The target is sulfurtransferase complex subunit TusB from Candidatus Methylospira mobilis: MSTLHLLSQPQALEACLSRAEEGDVVLILGAGALVCRHPEKCATRINLQWRVMRDALEMHGITEARLPHSLQCIDYAAFVDLAAAASRCLSWF

The starting design was a 67-residue minibinder: MRVYEFRTSDRRAEIRRGVRPIFEPKPGEPDTPAGVLARFERARDSYSEEELAVIRELLRLAFPEFQ

Co-folded model of the target and the binder:
Amino acid sequence: MSTLHLLSQPQALEACLSRAEEGDVVLILGAGALVCRHPEKCATRINLQWRVMRDALEMHGITEARLPHSLQCIDYAAFVDLAAAASRCLSWF
Amino acid sequence: MRVYEFRTSDRRAEIRRGVRPIFEPKPGEPDTPAGVLARFERARDSYSEEELAVIRELLRLAFPEFQ
């Protein structure tokens, strides 16, 4: 049983990580993409799967190629695939 | 900040078959919130009420600022 976490605000990162469990997916979207300017905490939680919406990176001028390898860039179709694979979705907004 | 939960474990078939096309951009369409919403509005009459409920939940998850 896994949870898909949707992080749309950078200030919700700590709360999200305090609830996230091994094997969960954290999908960064919207204003949450500001976390990607300083992705050190994403790199520390190696037991989580990290994804970020491409449009969120583009909106905030963040270059995909500069992100750590563990943080994969996806589109909205892939978001739907992640939601379907999870047991539940939690939106942090 | 706020937290919203949608349980997806018993809706997988609807999500994968019926709902996914709303979130998949066609050639020439933007892969953006506005693009997803436009596709939903054009096609909403073709979905059952159960499918519409799932679509609305996914939109709520993906676009909390529009709720």

The site comprised the target's last strand, Arg88 to Phe93, the helix from Tyr76 to Ala85, and the loop joining them. The binder's first strand paired with that strand through backbone hydrogen bonds, while its helices covered the target's Tyr76, Phe79, Val80 and Ala84.

All structures and outcomes here were computed, and none was measured. Each step modified the best design so far and was compared with it, and replacements were carried forward only where stated. Replaced residues are always the binder's.

## Step 1: Met1Trp + Glu24Met + Ala62Arg

Met1 lay against the target's Ala12, Ala15 and Trp92, Glu24 against Ala77, and Ala62 against Tyr76 and Phe79. The variant was a poorer predicted binder. Trp1 additionally reached target Gln9 and Gln11, Met24 stayed on Ala77, and Arg62 gained a salt bridge to Asp55, but binder Val3 left target Leu90. The extra bulk may have disturbed the fit, though no single replacement can be blamed.

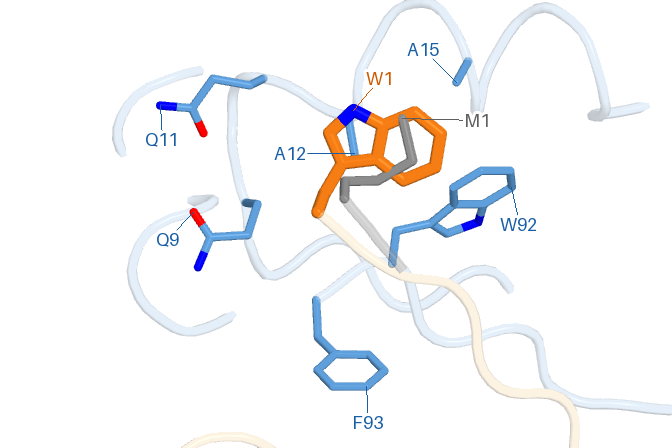
Met1Trp beside target Ala12, Ala15 and Trp92, with the old side chain gray, the new one orange and target residues blue. Here and below, any dashes link polar atoms that lie close in one sampled model; the text counts only contacts that most of the models share.

## Step 2: Arg2Glu + Thr8Asn

Arg2 paired with and rested on the target's Phe93, while Thr8 hydrogen-bonded to the backbone of Ala83, Ala86 and Ser87. Predicted binding was about unchanged. Glu2 preserved the Phe93 contacts and Asn8 made similar backbone bonds, although binder Ser9 lost Ser87. Asparagine can apparently serve this loop much as threonine does.

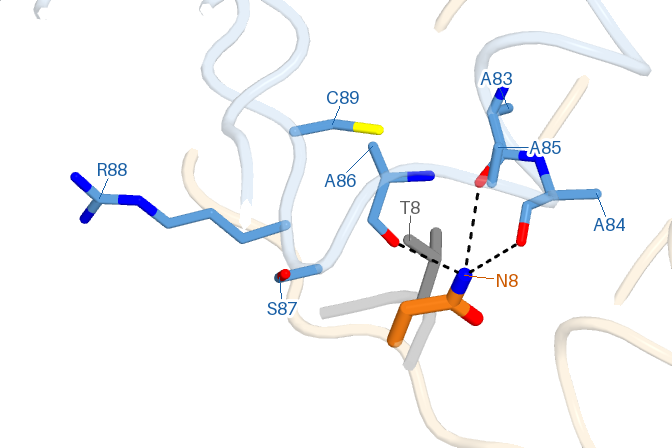
Thr8Asn with target Ala83 to Cys89.

## Step 3: Arg12Tyr

Arg12 hydrogen-bonded to the backbone of the target's Ala84, Ala85 and Ala86. The replacement was predicted to destabilize the complex. Tyr12 found no lasting contact. A helix end exposes carbonyl oxygens, and tyrosine probably could not cap them as arginine's flexible, positively charged side chain did.

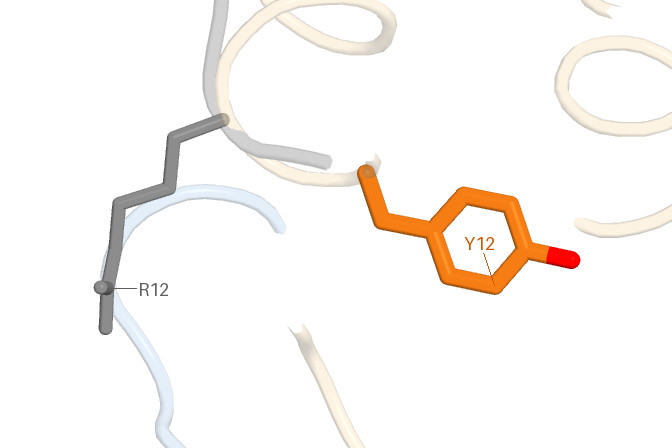
Arg12Tyr with the old binder laid onto the new pose and no target residue near enough to draw.

## Step 4: Pro33Arg

Pro33, in the binder's second helix, rested on the target's Tyr76. The variant was a better predicted binder and was carried forward. The backbone of Arg33 hydrogen-bonded to target Asp55, binder Thr32 settled against that residue, and binder Leu61 bonded to target Ser91. Proline lacks an amide hydrogen, so supplying one may have mattered more than adding charge.

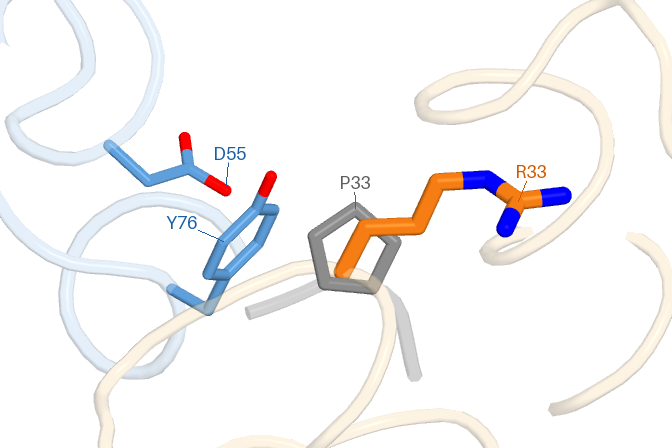
Pro33Arg with target Asp55 and Tyr76.

## Step 5: Arg7Ser

Arg7, in the binder's strand, only grazed the target's Ser87 and Arg88. This design was inferior by the score. Ser7 was equally peripheral, but binder Thr8 lost target Ala83 and Ser9 lost its backbone pairing with Ser87, suggesting an indirect effect on the adjoining loop.

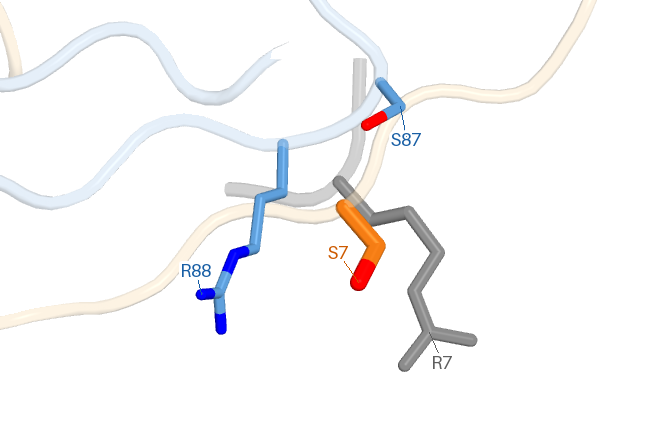
Arg7Ser with target Ser87 and Arg88.

## Step 6: Arg2His + Tyr4Met + Ser9Arg

These residues paired through their backbones with the target's Phe93, Ser91 and Ser87, respectively. Together the replacements were predicted to stabilize the complex, and all were kept. Every pairing survived, and binder Arg12 gained a bond to the backbone of target Ala85. Such modest changes neither explain the gain nor show which replacement produced it.

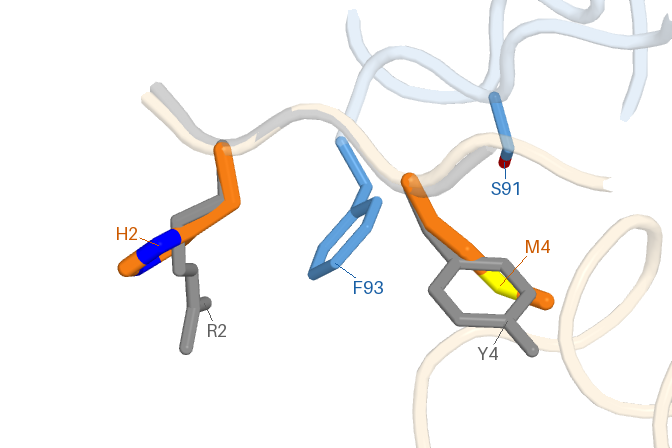
Arg2His and Tyr4Met with target Ser91 and Phe93.

## Step 7: Arg7Asp + Leu61Ala

Arg7 skimmed the target's Ser87 and Arg88, while Leu61 packed against Leu6 and Cys89 and bonded through its backbone to Ser91. A poorer predicted binder resulted. Asp7 remained marginal, and Ala61 kept the bond but lost the packing. Removing that hydrophobic contact was a plausible cost, though losing Arg7 had already hurt on its own.

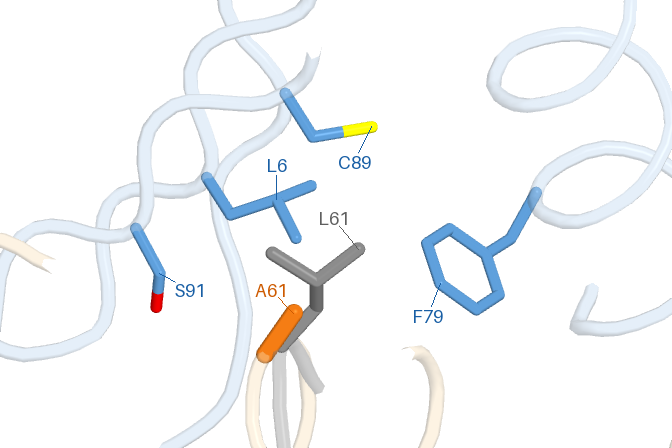
Leu61Ala with target Leu6, Phe79, Cys89 and Ser91.

## Step 8: Arg33Pro

Arg33 held the target's Asp55 through a backbone hydrogen bond. Restoring proline was predicted to destabilize the complex greatly. Pro33 returned to target Tyr76, the Asp55 contacts vanished, and binder Leu61 lost its bond to Ser91. This mirrored step 4 and supported the case for a free backbone amide here.

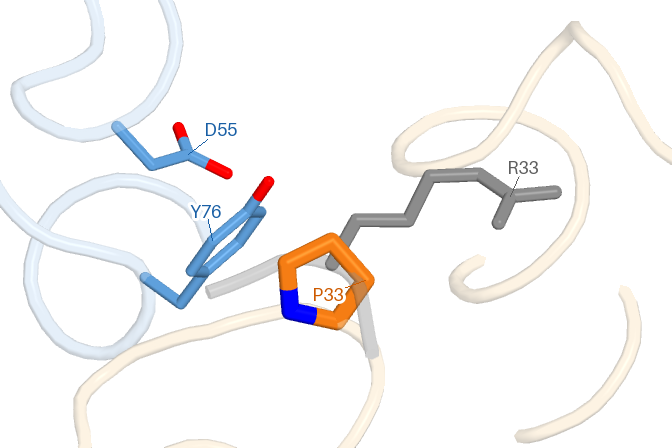
Arg33Pro with target Asp55 and Tyr76.

## Step 9: His2Leu + Phe23Gln + Pro64Ile

His2 contacted the target's Phe93, Phe23 covered Tyr76, Phe79 and Val80, and Pro64 touched Ser8 and Phe93. The combination was far inferior by the score. It could not be placed reliably on the target, so its contacts are unknown. Putting polar glutamine on a hydrophobic patch is a reasonable suspect, but was never tested alone.

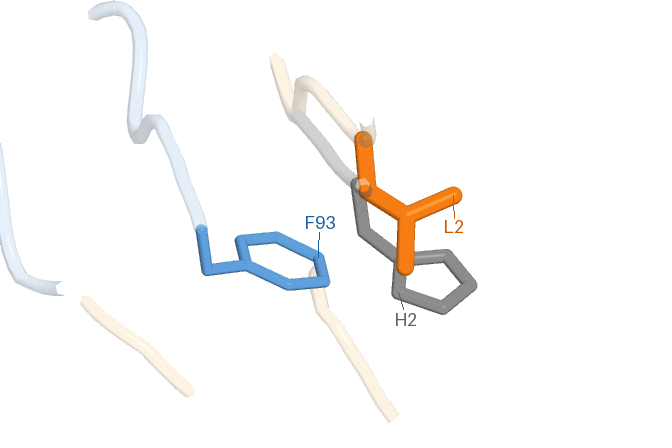
His2Leu with target Phe93.

## Step 10: Glu5Met + Leu58Met

Glu5 formed a salt bridge with the target's Arg88 and touched Leu90, while Leu58 rested on Phe79. This pair was superior by the score and was carried forward. Met5 gave up the salt bridge but kept Leu90. Met58 spread across Phe79, Val80 and Ala83, and binder Val19 joined it on Val80. Broader hydrophobic packing probably helped, although the replacements were not separated.

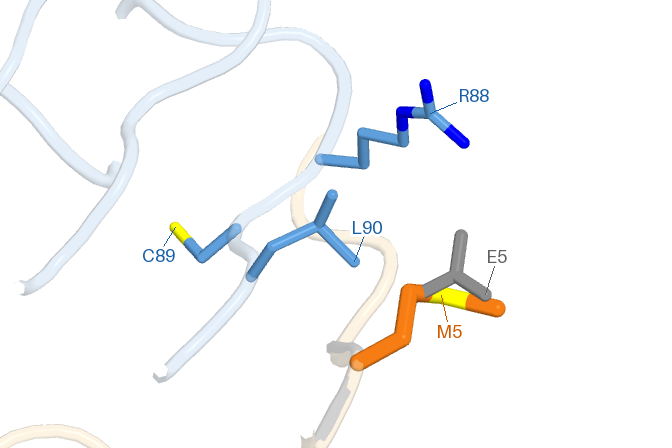
Glu5Met with target Arg88, Cys89 and Leu90.

## Step 11: Val36Lys

Val36 sat against the target's Tyr76. Lysine made a much poorer predicted binder. It still touched Tyr76, but binder Thr32 and Arg33 both lost target Asp55. The long, charged side chain may have shifted this part of the binder where compact valine had fitted.

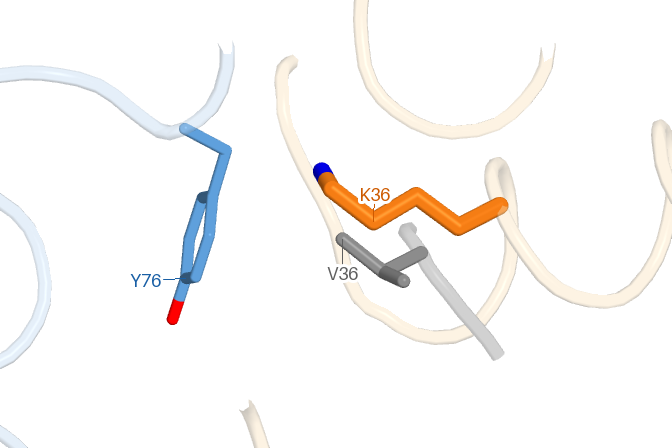
Val36Lys with target Tyr76.

## Step 12: Thr8Ser + Arg9Ser + Thr32Asp

Thr8 bonded to the backbone of the target's Ala83, Ala86 and Ser87, Arg9 paired with Ser87, and Thr32 touched Asp55. The changes were predicted to destabilize the complex severely. Ser8 retained only Ser87, Ser9 disengaged, and binder Arg12 lost Ala84 and Ala85. Asp32 stayed beside Asp55, bringing like charges together. Either the loosened loop or that repulsion could have contributed.

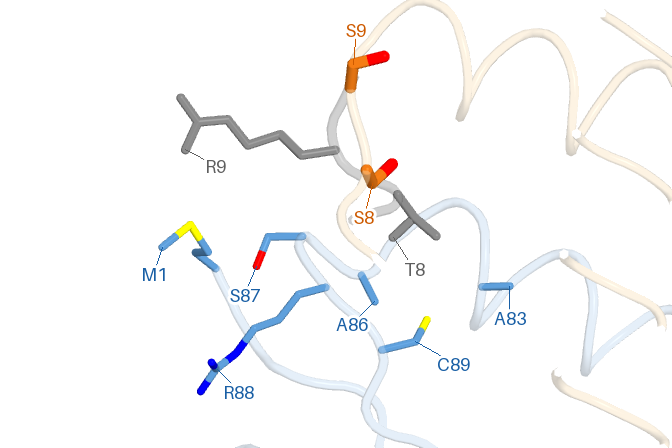
Thr8Ser and Arg9Ser with target Ala83 and Ala86 to Cys89.

## Step 13: His2Ile + Met4Asn + Arg9Thr

The old residues paired with the target's Phe93, Ser91 and Ser87, respectively. By the score, the variant was far inferior. Ile2 now merely brushed Ser91, Asn4 brushed Cys89, and Thr9 had no stable partner. The strand seems to have slipped out of register, perhaps partly because asparagine is a poor strand former.

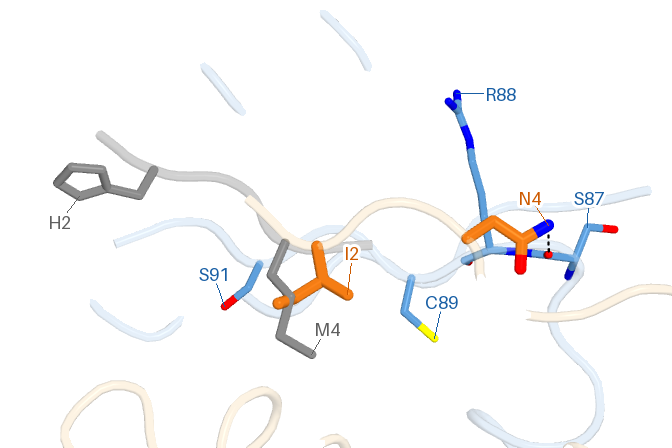
Met4Asn and His2Ile with target Ser87, Arg88, Cys89 and Ser91, the old binder laid onto the new pose.

## Step 14: Phe63Leu

Phe63, just beyond the binder's third helix, leaned on the target's Tyr76. Leucine gave a poorer predicted binder. It made no persistent contact, and binder Val19 and Leu61 lost their links to target Val80 and Ser91. The larger aromatic ring was probably needed to reach the tyrosine.

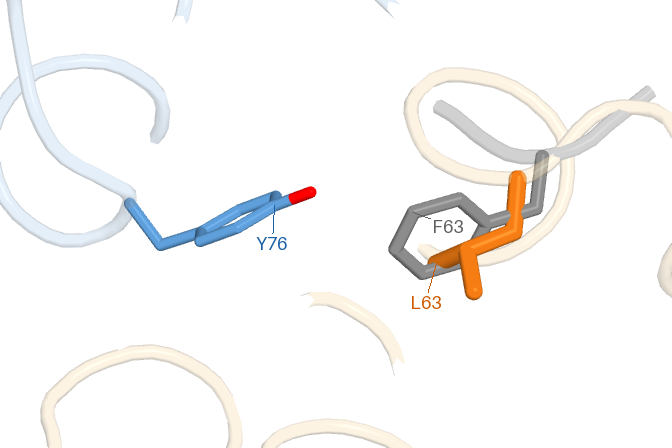
Phe63Leu with target Tyr76.

## Step 15: Arg60Ile

Arg60, in the third helix, had only glancing contact with the target's Ser91. Its replacement was predicted to destabilize the complex strongly. Ile60 made no steady contact, and farther away binder Thr8 lost its packing on Ala83 and Arg9 left Ser87. The local contacts do not explain so large an effect.

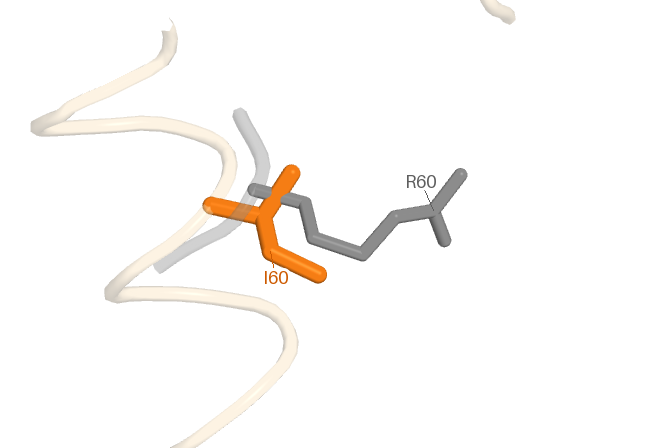
Arg60Ile, with no target residue near enough to draw.

## Step 16: Arg60Glu + Phe63Pro

Arg60 lay at the margin of the target's Ser91, and Phe63 against Tyr76. The result was a much poorer predicted binder. Glu60 had no regular partner, Pro63 touched target Ser8 instead of Tyr76, and binder Thr8 and Arg9 again lost contacts. Both positions had suffered from single replacements, so either could be responsible.

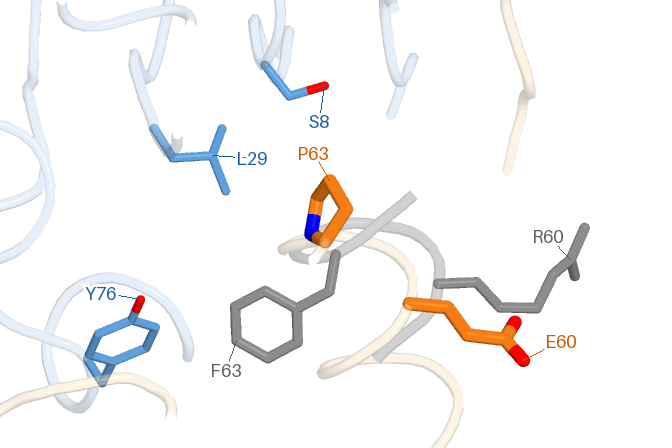
Phe63Pro and Arg60Glu with target Ser8, Leu29 and Tyr76.

## Step 17: Arg9Ser

Arg9 paired with and packed against the target's Ser87. Returning to serine left the design far inferior by the score. Ser9 detached, and binder Thr8 lost its bonds to Ala83 and Ala86. Serine had paired with Ser87 in earlier designs, so the loop's apparent reliance on arginine probably depended on the surrounding sequence.

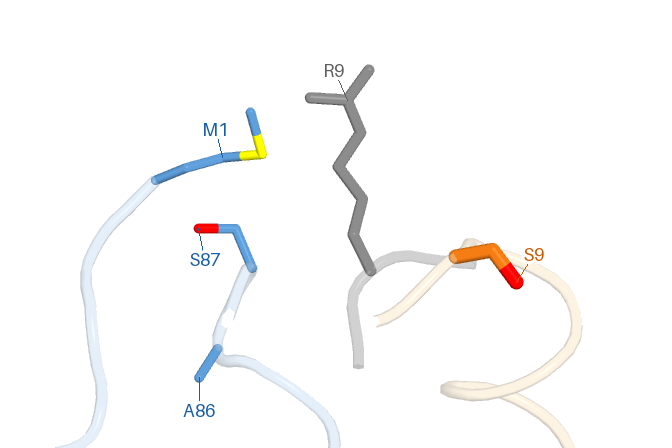
Arg9Ser with target Met1, Ala86 and Ser87.

## Step 18: Met58Arg

Met58 covered the target's Phe79, Val80 and Ala83. Arginine was predicted to destabilize the complex markedly. It retained only Ala83, and binder Thr8, Arg9 and Arg12 also lost contacts. A charged group likely suited this nonpolar patch poorly, whereas leucine and methionine had both packed there.

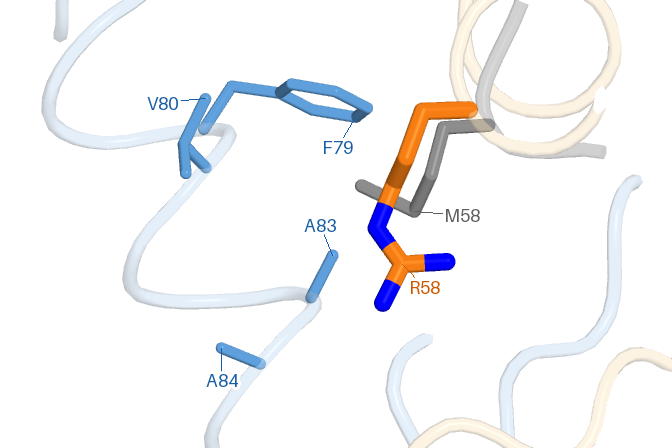
Met58Arg with target Phe79, Val80, Ala83 and Ala84.

## Step 19: His2Tyr

His2 paired with and rested against the target's Phe93. The tyrosine variant was a poorer predicted binder. It preserved both interactions, so the contacts offer no explanation.

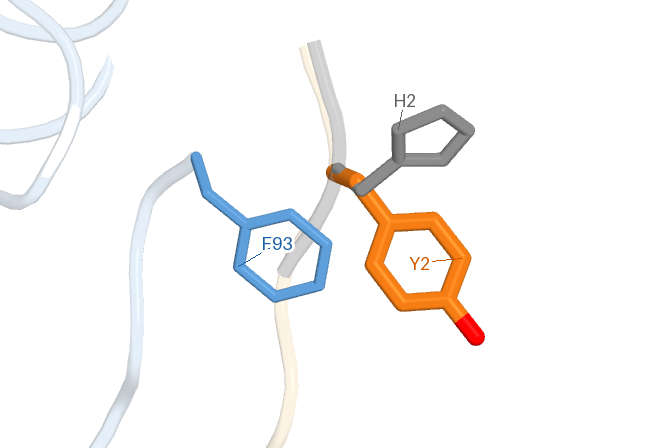
His2Tyr with target Phe93.

## The final design

The best design overall came from step 10 and carried Arg2His + Tyr4Met + Glu5Met + Ser9Arg + Pro33Arg + Leu58Met. It was a far better predicted binder than the start, with a confidently modelled interface.

Its sequence was: MHVMMFRTRDRRAEIRRGVRPIFEPKPGEPDTRAGVLARFERARDSYSEEELAVIREMLRLAFPEFQ

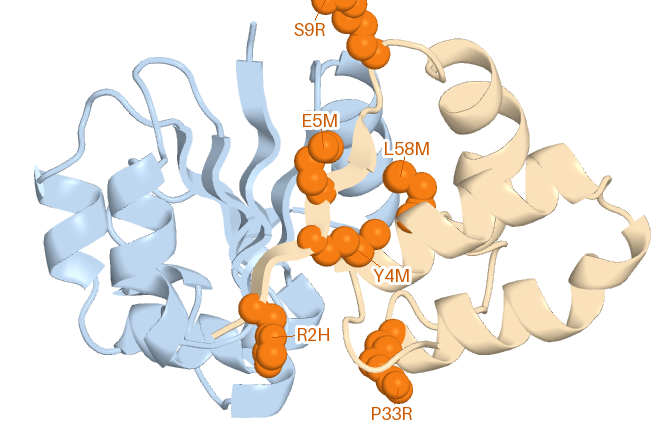
The final complex, with the target pale blue, the binder pale orange and side chains that differ from the start as orange spheres.

## What this target wants

The predictions favor a binder strand held in register, with positions 2, 4 and 6 pairing with the target's Phe93, Ser91 and Cys89. Hydrophobic side chains at 3 and 5 can cover Leu90, and a salt bridge to Arg88 appeared dispensable. The exposed target backbone from Ala83 to Ser87 suits hydrogen-bond donors, here the binder's Thr8 and Arg12, supported by Arg9.

On the target's Tyr76, Phe79 and Val80, the predictions favor nonpolar partners: aromatic rings at binder positions 23 and 63, compact valine at 36 and flexible methionine at 58, with Leu61 nearby against target Leu6 and Cys89. The evidence for Phe23 and Leu61 came only from combined replacements. Position 33 appears to need a backbone amide free to bond with target Asp55.

The predictions argue against proline at 33, long charged side chains at 36 or 58, serine at 9 in the final sequence, and tyrosine at 2 or 12. They also favor keeping Arg7 and Arg60, whose faint target contacts understated the predicted cost of replacing them.